Redesign of a minibinder against the proline dipeptidase pepQ

Target, proline dipeptidase pepQ from Acholeplasmataceae: MKYLKEQTEEKIVIQKSEFIGILYPIKNDEDINNSINDAKKRYPKATHYVTAWIRGAKAEYASSNDDGEPARTAGYPALDVLMHHEVTDILIVIIRYFGGIKLGAGGLTRAYRSSCVEVLKKAKFYNKVFASKYEIIFSYNLIDTIEHLLSDNVTYVKKDYLDKVKYEIVFLNNDLSLLDNIKHQIEVKELPKEELYIDL

Starting binder, 88 residues: EKELTEEQKNFLRLFPYHLDNFLFYYRLYFLNGSSSNSSDDDDDFDDLFDDFDDDDYFDEDDVLFFFDAFLRRLRFFAEQYDEIFIKQ

The predicted pose of the binder on its target:
Amino acid sequence: MKYLKEQTEEKIVIQKSEFIGILYPIKNDEDINNSINDAKKRYPKATHYVTAWIRGAKAEYASSNDDGEPARTAGYPALDVLMHHEVTDILIVIIRYFGGIKLGAGGLTRAYRSSCVEVLKKAKFYNKVFASKYEIIFSYNLIDTIEHLLSDNVTYVKKDYLDKVKYEIVFLNNDLSLLDNIKHQIEVKELPKEELYIDL
Amino acid sequence: EKELTEEQKNFLRLFPYHLDNFLFYYRLYFLNGSSSNSSDDDDDFDDLFDDFDDDDYFDEDDVLFFFDAFLRRLRFFAEQYDEIFIKQ
């Protein structure tokens, strides 16, 4: 599941109606309420404030609200987009200023999906991973060799250049065997497992 | 007998919620002609269809999109079932 790094918003216009999608990171019901109030403060007197949200590492909590749009034409289409993108701990508020042209049920459904999609394209996400970091210590002449062996299979958390080189790394596939050919030339220490945030 | 956890209860609520929403779109597309002139006092699905006029219809591409979205939902639930119920 992906997690939202920061509040993000985007506007689209469909047949003179404005749709402003705002993504909020949320942890609880209080965050949901505060975020909806923030949207209403930023964009007052809109025709509708449609919402959808997901919480939990397994997306086990979810809800949507049409806020006066016809049943199932707004909130659930937005929730479906969130579920498709595999995001959690996130709320979308889609604010509609009616432009004088009716869109119909199909048109509304597509408009709310599009608003959600467009703001998700702009947003930045991270993963939560519970994993061990590894500390490896080696001589400077091995830098190119080590980096070639590790290639795209690790995330570098820290690089220290002291009397020897020290990297803190996380293996994407937990495969230490990448270093087997040179393990006698390096020091390897597994650090305790912790929750790590990895930008996407 | 063992009580379900809150996580397990919420997972089991979400599947019917998504199924119900999928069935709403399916019925609107395939049954809209039968509900347009039908009895006004029968059930909730007829009432929902009476709220839409003829230019509110979902087209075939919309229905195919809803089928694809629902199948992705089924895949998601299948993938999460092991984590929530088996691997606890």
């Amino acid at each position: 599941m992906k997690y939202l790094k920061e509040q993000t918003e985007e506007k689209i216009v469909i047949q003179k109606s404005e749709f402003i999608g705002i993504l909020y990171p949320i942890k609880n019901d209080e965050d949901i309420n505060n975020s909806i109030n923030d949207a209403k403060k930023r964009y007052p007197k809109a025709t509708h404030y449609v919402t959808a949200w997901i919480r939990g590492a397994k997306a086990e909590y979810a809800s949507s609200n049409d806020d006066g749009e016809p049943a199932r034409t707004a909130g659930y289409p937005a929730l479906d987009v969130l579920m498709h993108h595999e995001v959690t701990d996130i709320l979308i508020v889609i604010i509609r200023y009616f432009g004088g042209i009716k869109l119909g049920a199909g048109g509304l459904t597509r408009a709310y999906r599009s608003s959600c999609v467009e703001v998700l394209k702009k947003a930045k996400f991270y993963n939560k991973v519970f994993a061990s970091k590894y500390e490896i210590i080696f001589s400077y002449n091995l830098i190119d060799t080590i980096e070639h062996l590790l290639s795209d299979n690790v995330t570098y958390v820290k690089k220290d250049y002291l009397d020897k080189v020290k990297y803190e790394i996380v293996f994407l596939n937990n495969d230490l065997s990448l270093l087997d050919n040179i393990k006698h030339q390096i020091e390897v220490k597994e650090l305790p497992k912790e929750e790590l945030y990895i930008d996407l | 007998e063992k009580e379900l956890t809150e996580e397990q209860k919420n997972f089991l609520r979400l599947f019917p919620y998504h199924l119900d929403n999928f069935l709403f779109y399916y019925r609107l597309y395939f049954l809209n002609g039968s509900s347009s002139n039908s009895s006004d006092d029968d059930d909730d699905f007829d009432d929902l269809f009476d709220d839409f006029d003829d230019d509110d219809y979902f087209d075939e591409d919309d229905v195919l999109f809803f089928f694809d979205a629902f199948l992705r939902r089924l895949r998601f639930f299948a993938e999460q079932y092991d984590e929530i119920f088996i691997k606890q």

The site combined a target strand and loop carrying K58 to S64, a loop around R72, a helix bearing Y76, D80, M83 and H84, and a glycine-rich stretch leading into a helix with T109, R110 and R113. The binder met it mainly through helix 1, helix 3 and the loop before helix 3. All structures and effects on binding described here were computational predictions, not measurements. Each variant was made from, and compared with, the best design at that point, called the parent.

F24V in helix 1, together with E83M in helix 3, was expected to reduce affinity. Binder F24 had rested against target R72, while E83 only grazed target K58. The variant could not be placed reliably on the target, so losing the ring against the arginine is only a possible cause.

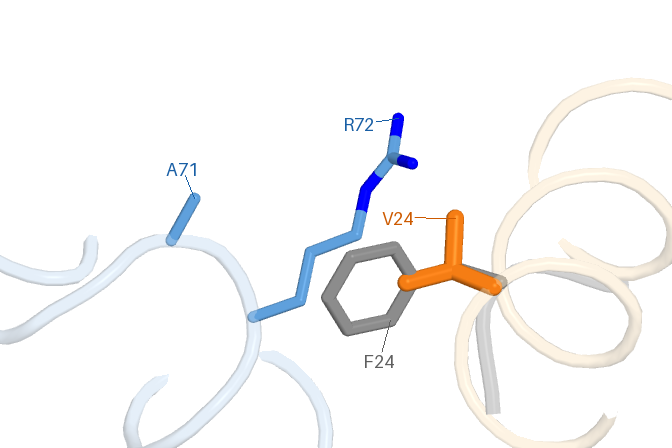
F24V near target A71 and R72, with the old side chain in gray, the new one in orange and target residues in blue. Throughout, dashed lines are the polar contacts of just the one model drawn; the text goes by what most predictions agree on, which may be fewer bonds.

With F58W in the loop and D62Y and F65H in helix 3, the modelled interface deteriorated. In the parent, F58 lay against target A105, G106 and T109, D62 formed a salt bridge with target R110, and F65 leaned on target R113. Tyrosine cannot keep that charge pair, but no dependable binding mode emerged to show which replacement mattered.

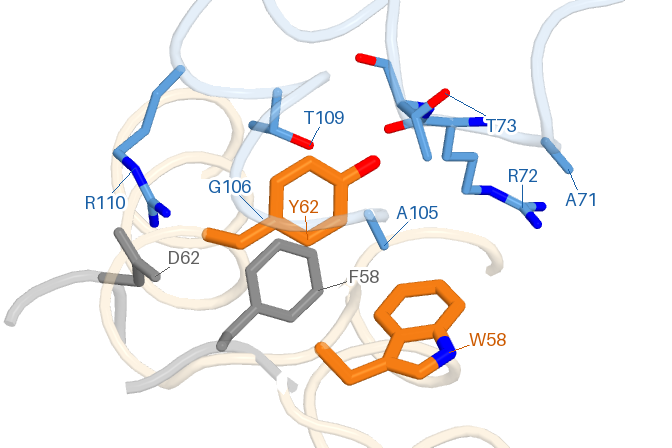
D62Y and F58W, overlaid on the parent's pose, with target A105, G106, T109 and R110.

Combining L48A in helix 2, F58L in the loop and R72H in helix 3 left predicted affinity about the same. Binder H72 kept the contact with target H84 and added a hydrogen bond to target E86. Neither A48 nor L58 touched the target consistently, and binder F52 and F66 lost some packing. Gains and losses may have cancelled, and the parent was retained.

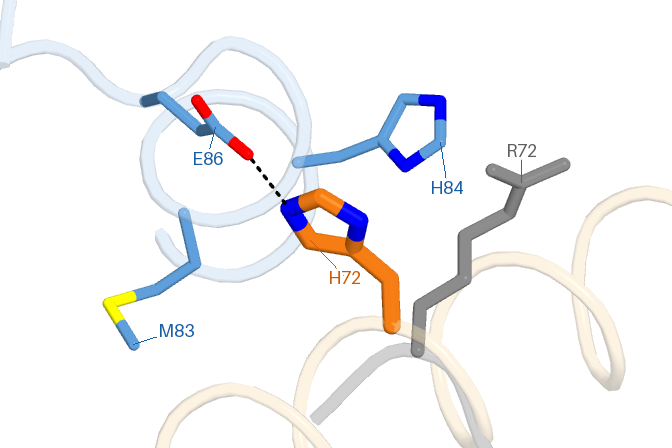
Binder R72H with target M83, H84 and E86.

The replacements E7Y in helix 1, D55L in the loop and E83Q in helix 3 lowered predicted affinity. Binder E7 had paired with target K58, although it also sat near the like charge of target E60. D55 had no stable contact and E83 only a marginal one. Removing the salt bridge may have hurt, but the variant's placement was too uncertain to tell.

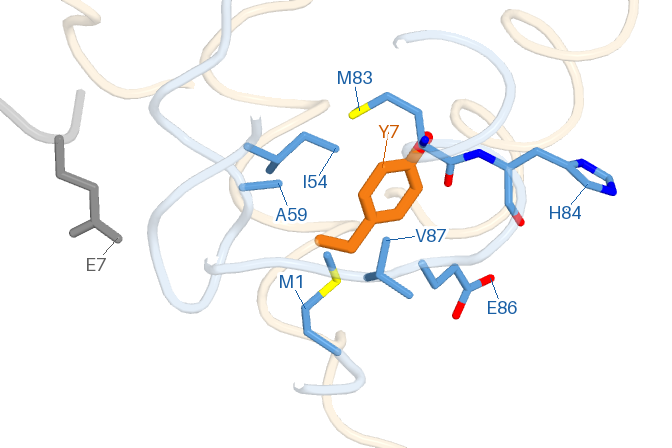
E7Y, overlaid on the parent's pose, with target residues including A59, M83, H84 and E86.

F52V in the loop, with F65Y and F66Y in helix 3, was expected to enhance affinity greatly. Y65 stayed against target R113 and gained a hydrogen bond to target D80, which a phenylalanine side chain cannot offer. Y66 lay on target Y76 and D80, whereas F66 had touched T109. The smaller V52 gave up packing on target P70 and T73 and only brushed G104 and A105, while the backbone of binder D56 formed hydrogen bonds with the backbone of target G106 and G107. The new polar contacts plausibly drove the gain, though no replacement was tested alone. This variant became the parent.

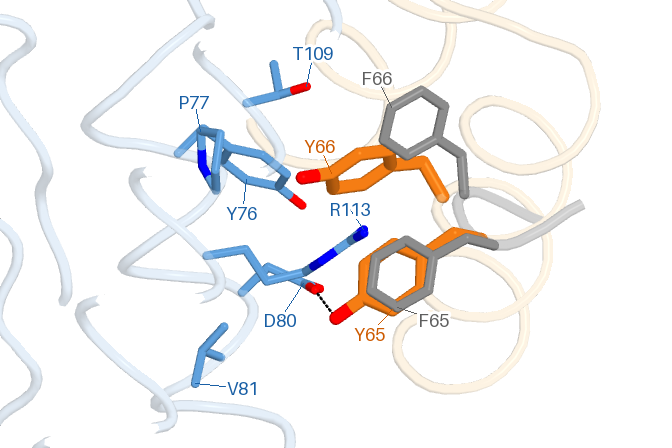
F65Y and F66Y with target Y76, P77, D80, V81, T109 and R113.

When F24W in helix 1 was joined by D62W and Q80Y in helix 3, the modelled interface deteriorated sharply. F24 had contacted target A71 and R72, D62 had paired with target R110, and Q80 had skimmed target K58. No trustworthy pose was obtained. Again an aromatic residue at binder position 62 accompanied a loss, suggesting that the salt bridge mattered, although the other bulky side chains could also have been responsible.

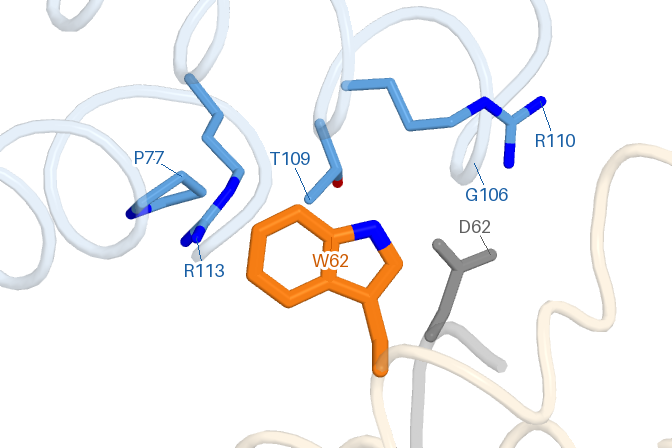
D62W with target P77, G106, T109, R110 and R113.

The single loop replacement Y57K improved the modelled interface and was carried forward. Tyrosine and lysine both made only glancing contact with target G106 and R110, so the contacts did not explain the gain. One possibility is that a positive charge suited this very acidic stretch of the binder.

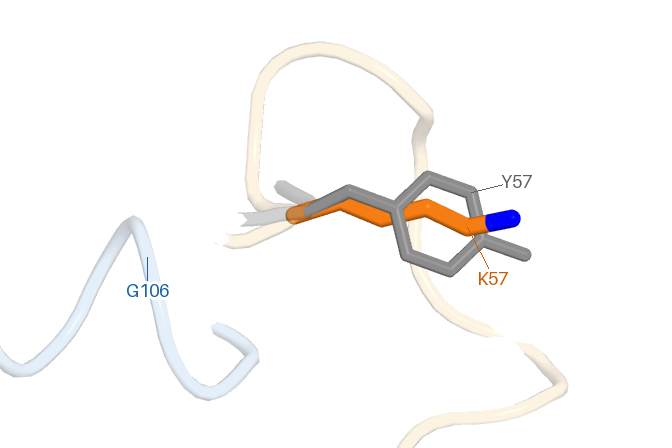
Y57K beside target G106.

A69S and R73F, both in helix 3, were together expected to enhance affinity. Where A69 had hardly reached target D80, the serine formed a hydrogen bond with it. F73 gave up the arginine's salt bridge to D80 but stayed on target M83, a good hydrophobic partner for a ring. Binder F76 gained contact with target A59, while the E7 salt bridge to target K58 and the N10 hydrogen bond to target Y61 disappeared. Serine may have taken over the polar role at D80, leaving position 73 free to be nonpolar. Both replacements entered the parent.

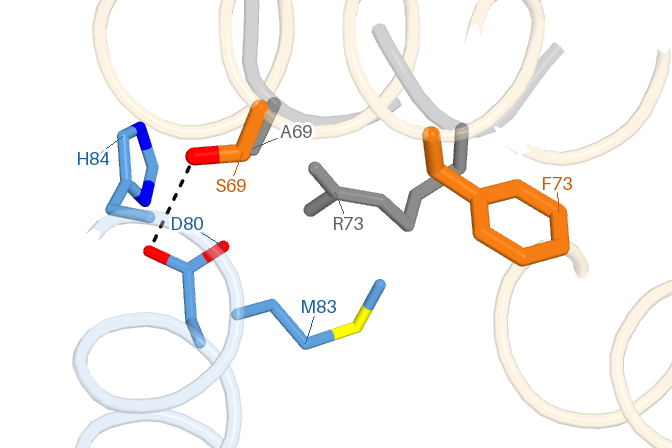
A69S and R73F with target D80, M83 and H84.

D53N in the loop made no appreciable difference to predicted affinity and was not kept. Neither side chain held a lasting contact with the target, so this charge appeared dispensable.

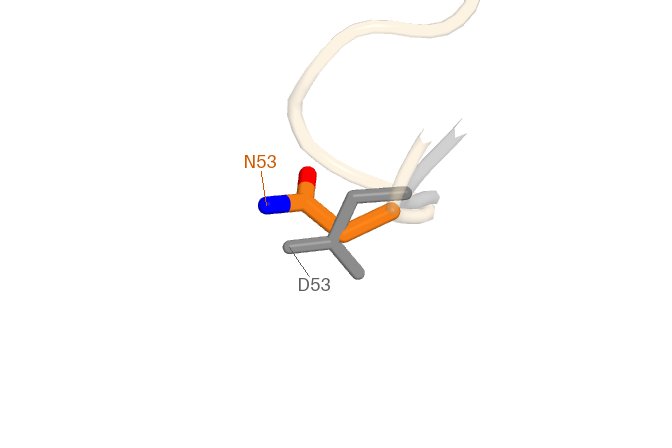
D53N, with no target residue close enough to be drawn.

Predicted affinity fell with L14K in helix 1. Like the leucine, the lysine lay against target E60, and it added a hydrogen bond to the backbone of target A59. However, binder E7 and F11 lost their packing on E60, and Y66 exchanged target Y76 for P77. Leucine probably supported the surrounding packing better, and placing a lysine beside an acid produced no salt bridge.

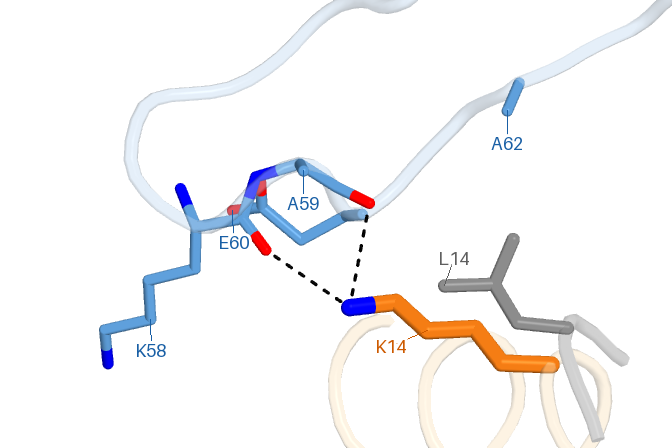
L14K with target K58, A59, E60 and A62.

Pairing D20K in helix 1 with V63L in helix 3 was expected to reduce affinity. Position 20 touched target R72 only lightly before and after, and position 63 had no regular partner. Binder F76 and I84 lost their contacts with target A59 and K58 respectively, although N10 and L28 gained others. A positive charge near target R72 may have been unfavorable, but its effect was not separated from that of V63L.

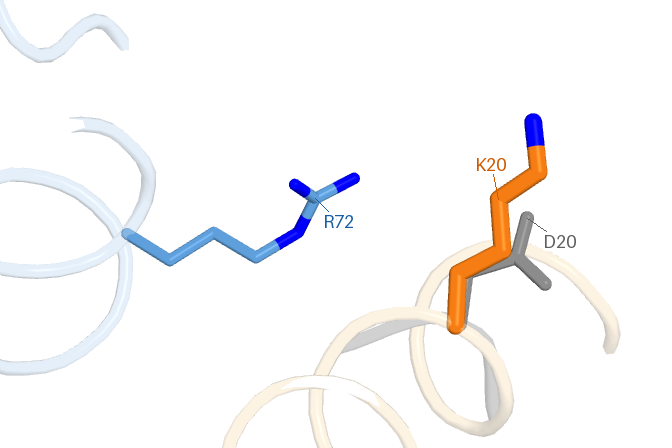
D20K beside target R72.

After the loop replacement V52T, predicted affinity was essentially unchanged, and the parent stayed. Valine had rested on target G104, while the similarly sized but more polar threonine made no consistent contact. That packing seemed to contribute little.

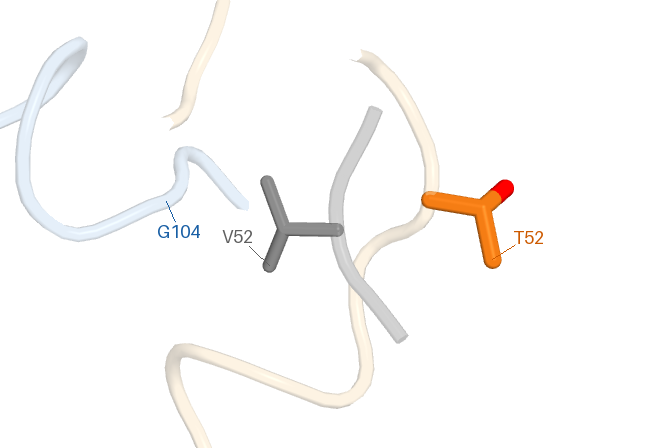
V52T beside target G104.

L48V in helix 2 was neutral for the modelled interface and was not adopted. Both side chains sat against target P70, suggesting that the shorter one was enough to meet the proline ring.

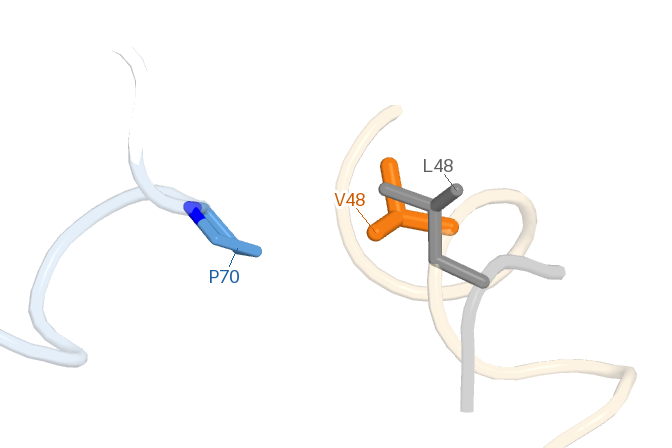
L48V beside target P70.

A variant carrying L28Y in helix 1, F58Y in the loop and E83K in helix 3 was expected to reduce affinity greatly. Y28 lost the leucine's faint contact with target A105, and nearby binder Y25 no longer packed against target R72. K83 remained against target K58, now placing like charges together. Either change might have outweighed the gains, which included a hydrogen bond from Y58 to target T109, wider packing by that ring, and a restored salt bridge from E7 to target K58. Added contacts alone were a poor guide here.

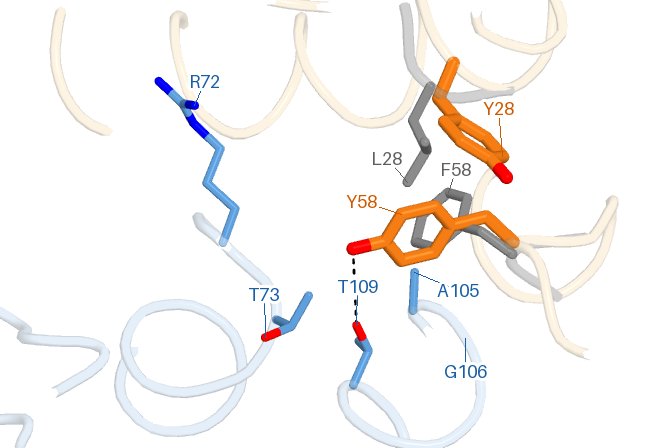
F58Y and L28Y with target R72, T73, A105, G106 and T109.

With D82E in helix 3, predicted affinity held steady, and the parent was kept. The replacement preserved the charge at a position where neither residue engaged the target consistently.

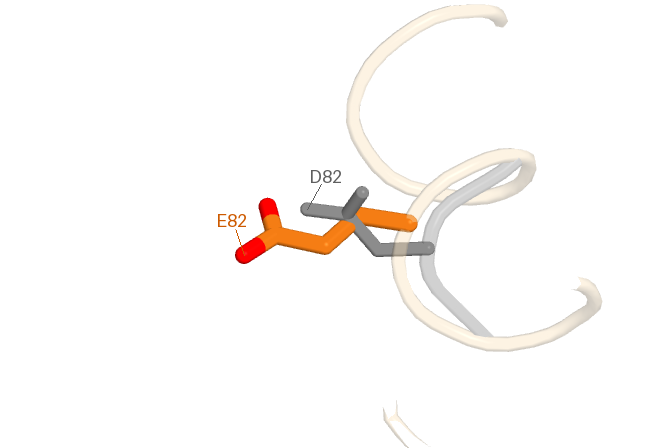
D82E, with no target residue near enough to be shown.

The best design carried F52V, Y57K, F65Y, F66Y, A69S and R73F. Its interface was modelled with confidence and was predicted to be far better than that of the starting binder.

Final sequence: EKELTEEQKNFLRLFPYHLDNFLFYYRLYFLNGSSSNSSDDDDDFDDLFDDVDDDDKFDEDDVLYYFDSFLRFLRFFAEQYDEIFIKQ

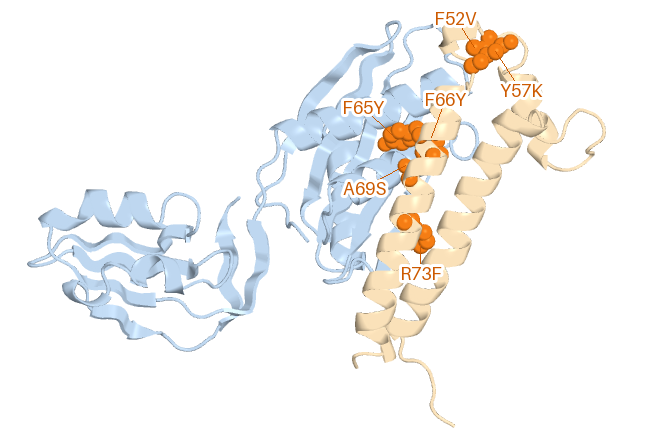
The whole final complex, with the target in pale blue, the binder in pale orange and side chains that differ from the start as orange spheres.

The predictions favored a binder whose helix 3 met target D80 with hydroxyl groups, from Y65 and S69, and covered target Y76 and M83 with aromatic rings, from Y66 and F73. These residues arrived in groups, so their individual shares remained unknown. In the loop, the favored design had a modest side chain at 52, lysine at 57, and the D56 backbone bonded to target G106 and G107. Helix 1 supplied hydrogen bonds and packing from Y17, H18, N21 and Y25 to target S64, R72 and Y76, though those positions were never varied.

The predictions also favored leucine over lysine at binder position 14 and, less certainly, keeping aspartate at 62 opposite target R110 and phenylalanine at 24 against target R72. Aromatic residues at 62 and lysines at 20 or 83, facing the target's basic residues, appeared only in variants with lower predicted affinity and seemed best avoided. Binder positions 48, 52, 53 and 82 tolerated conservative replacements without predicted benefit.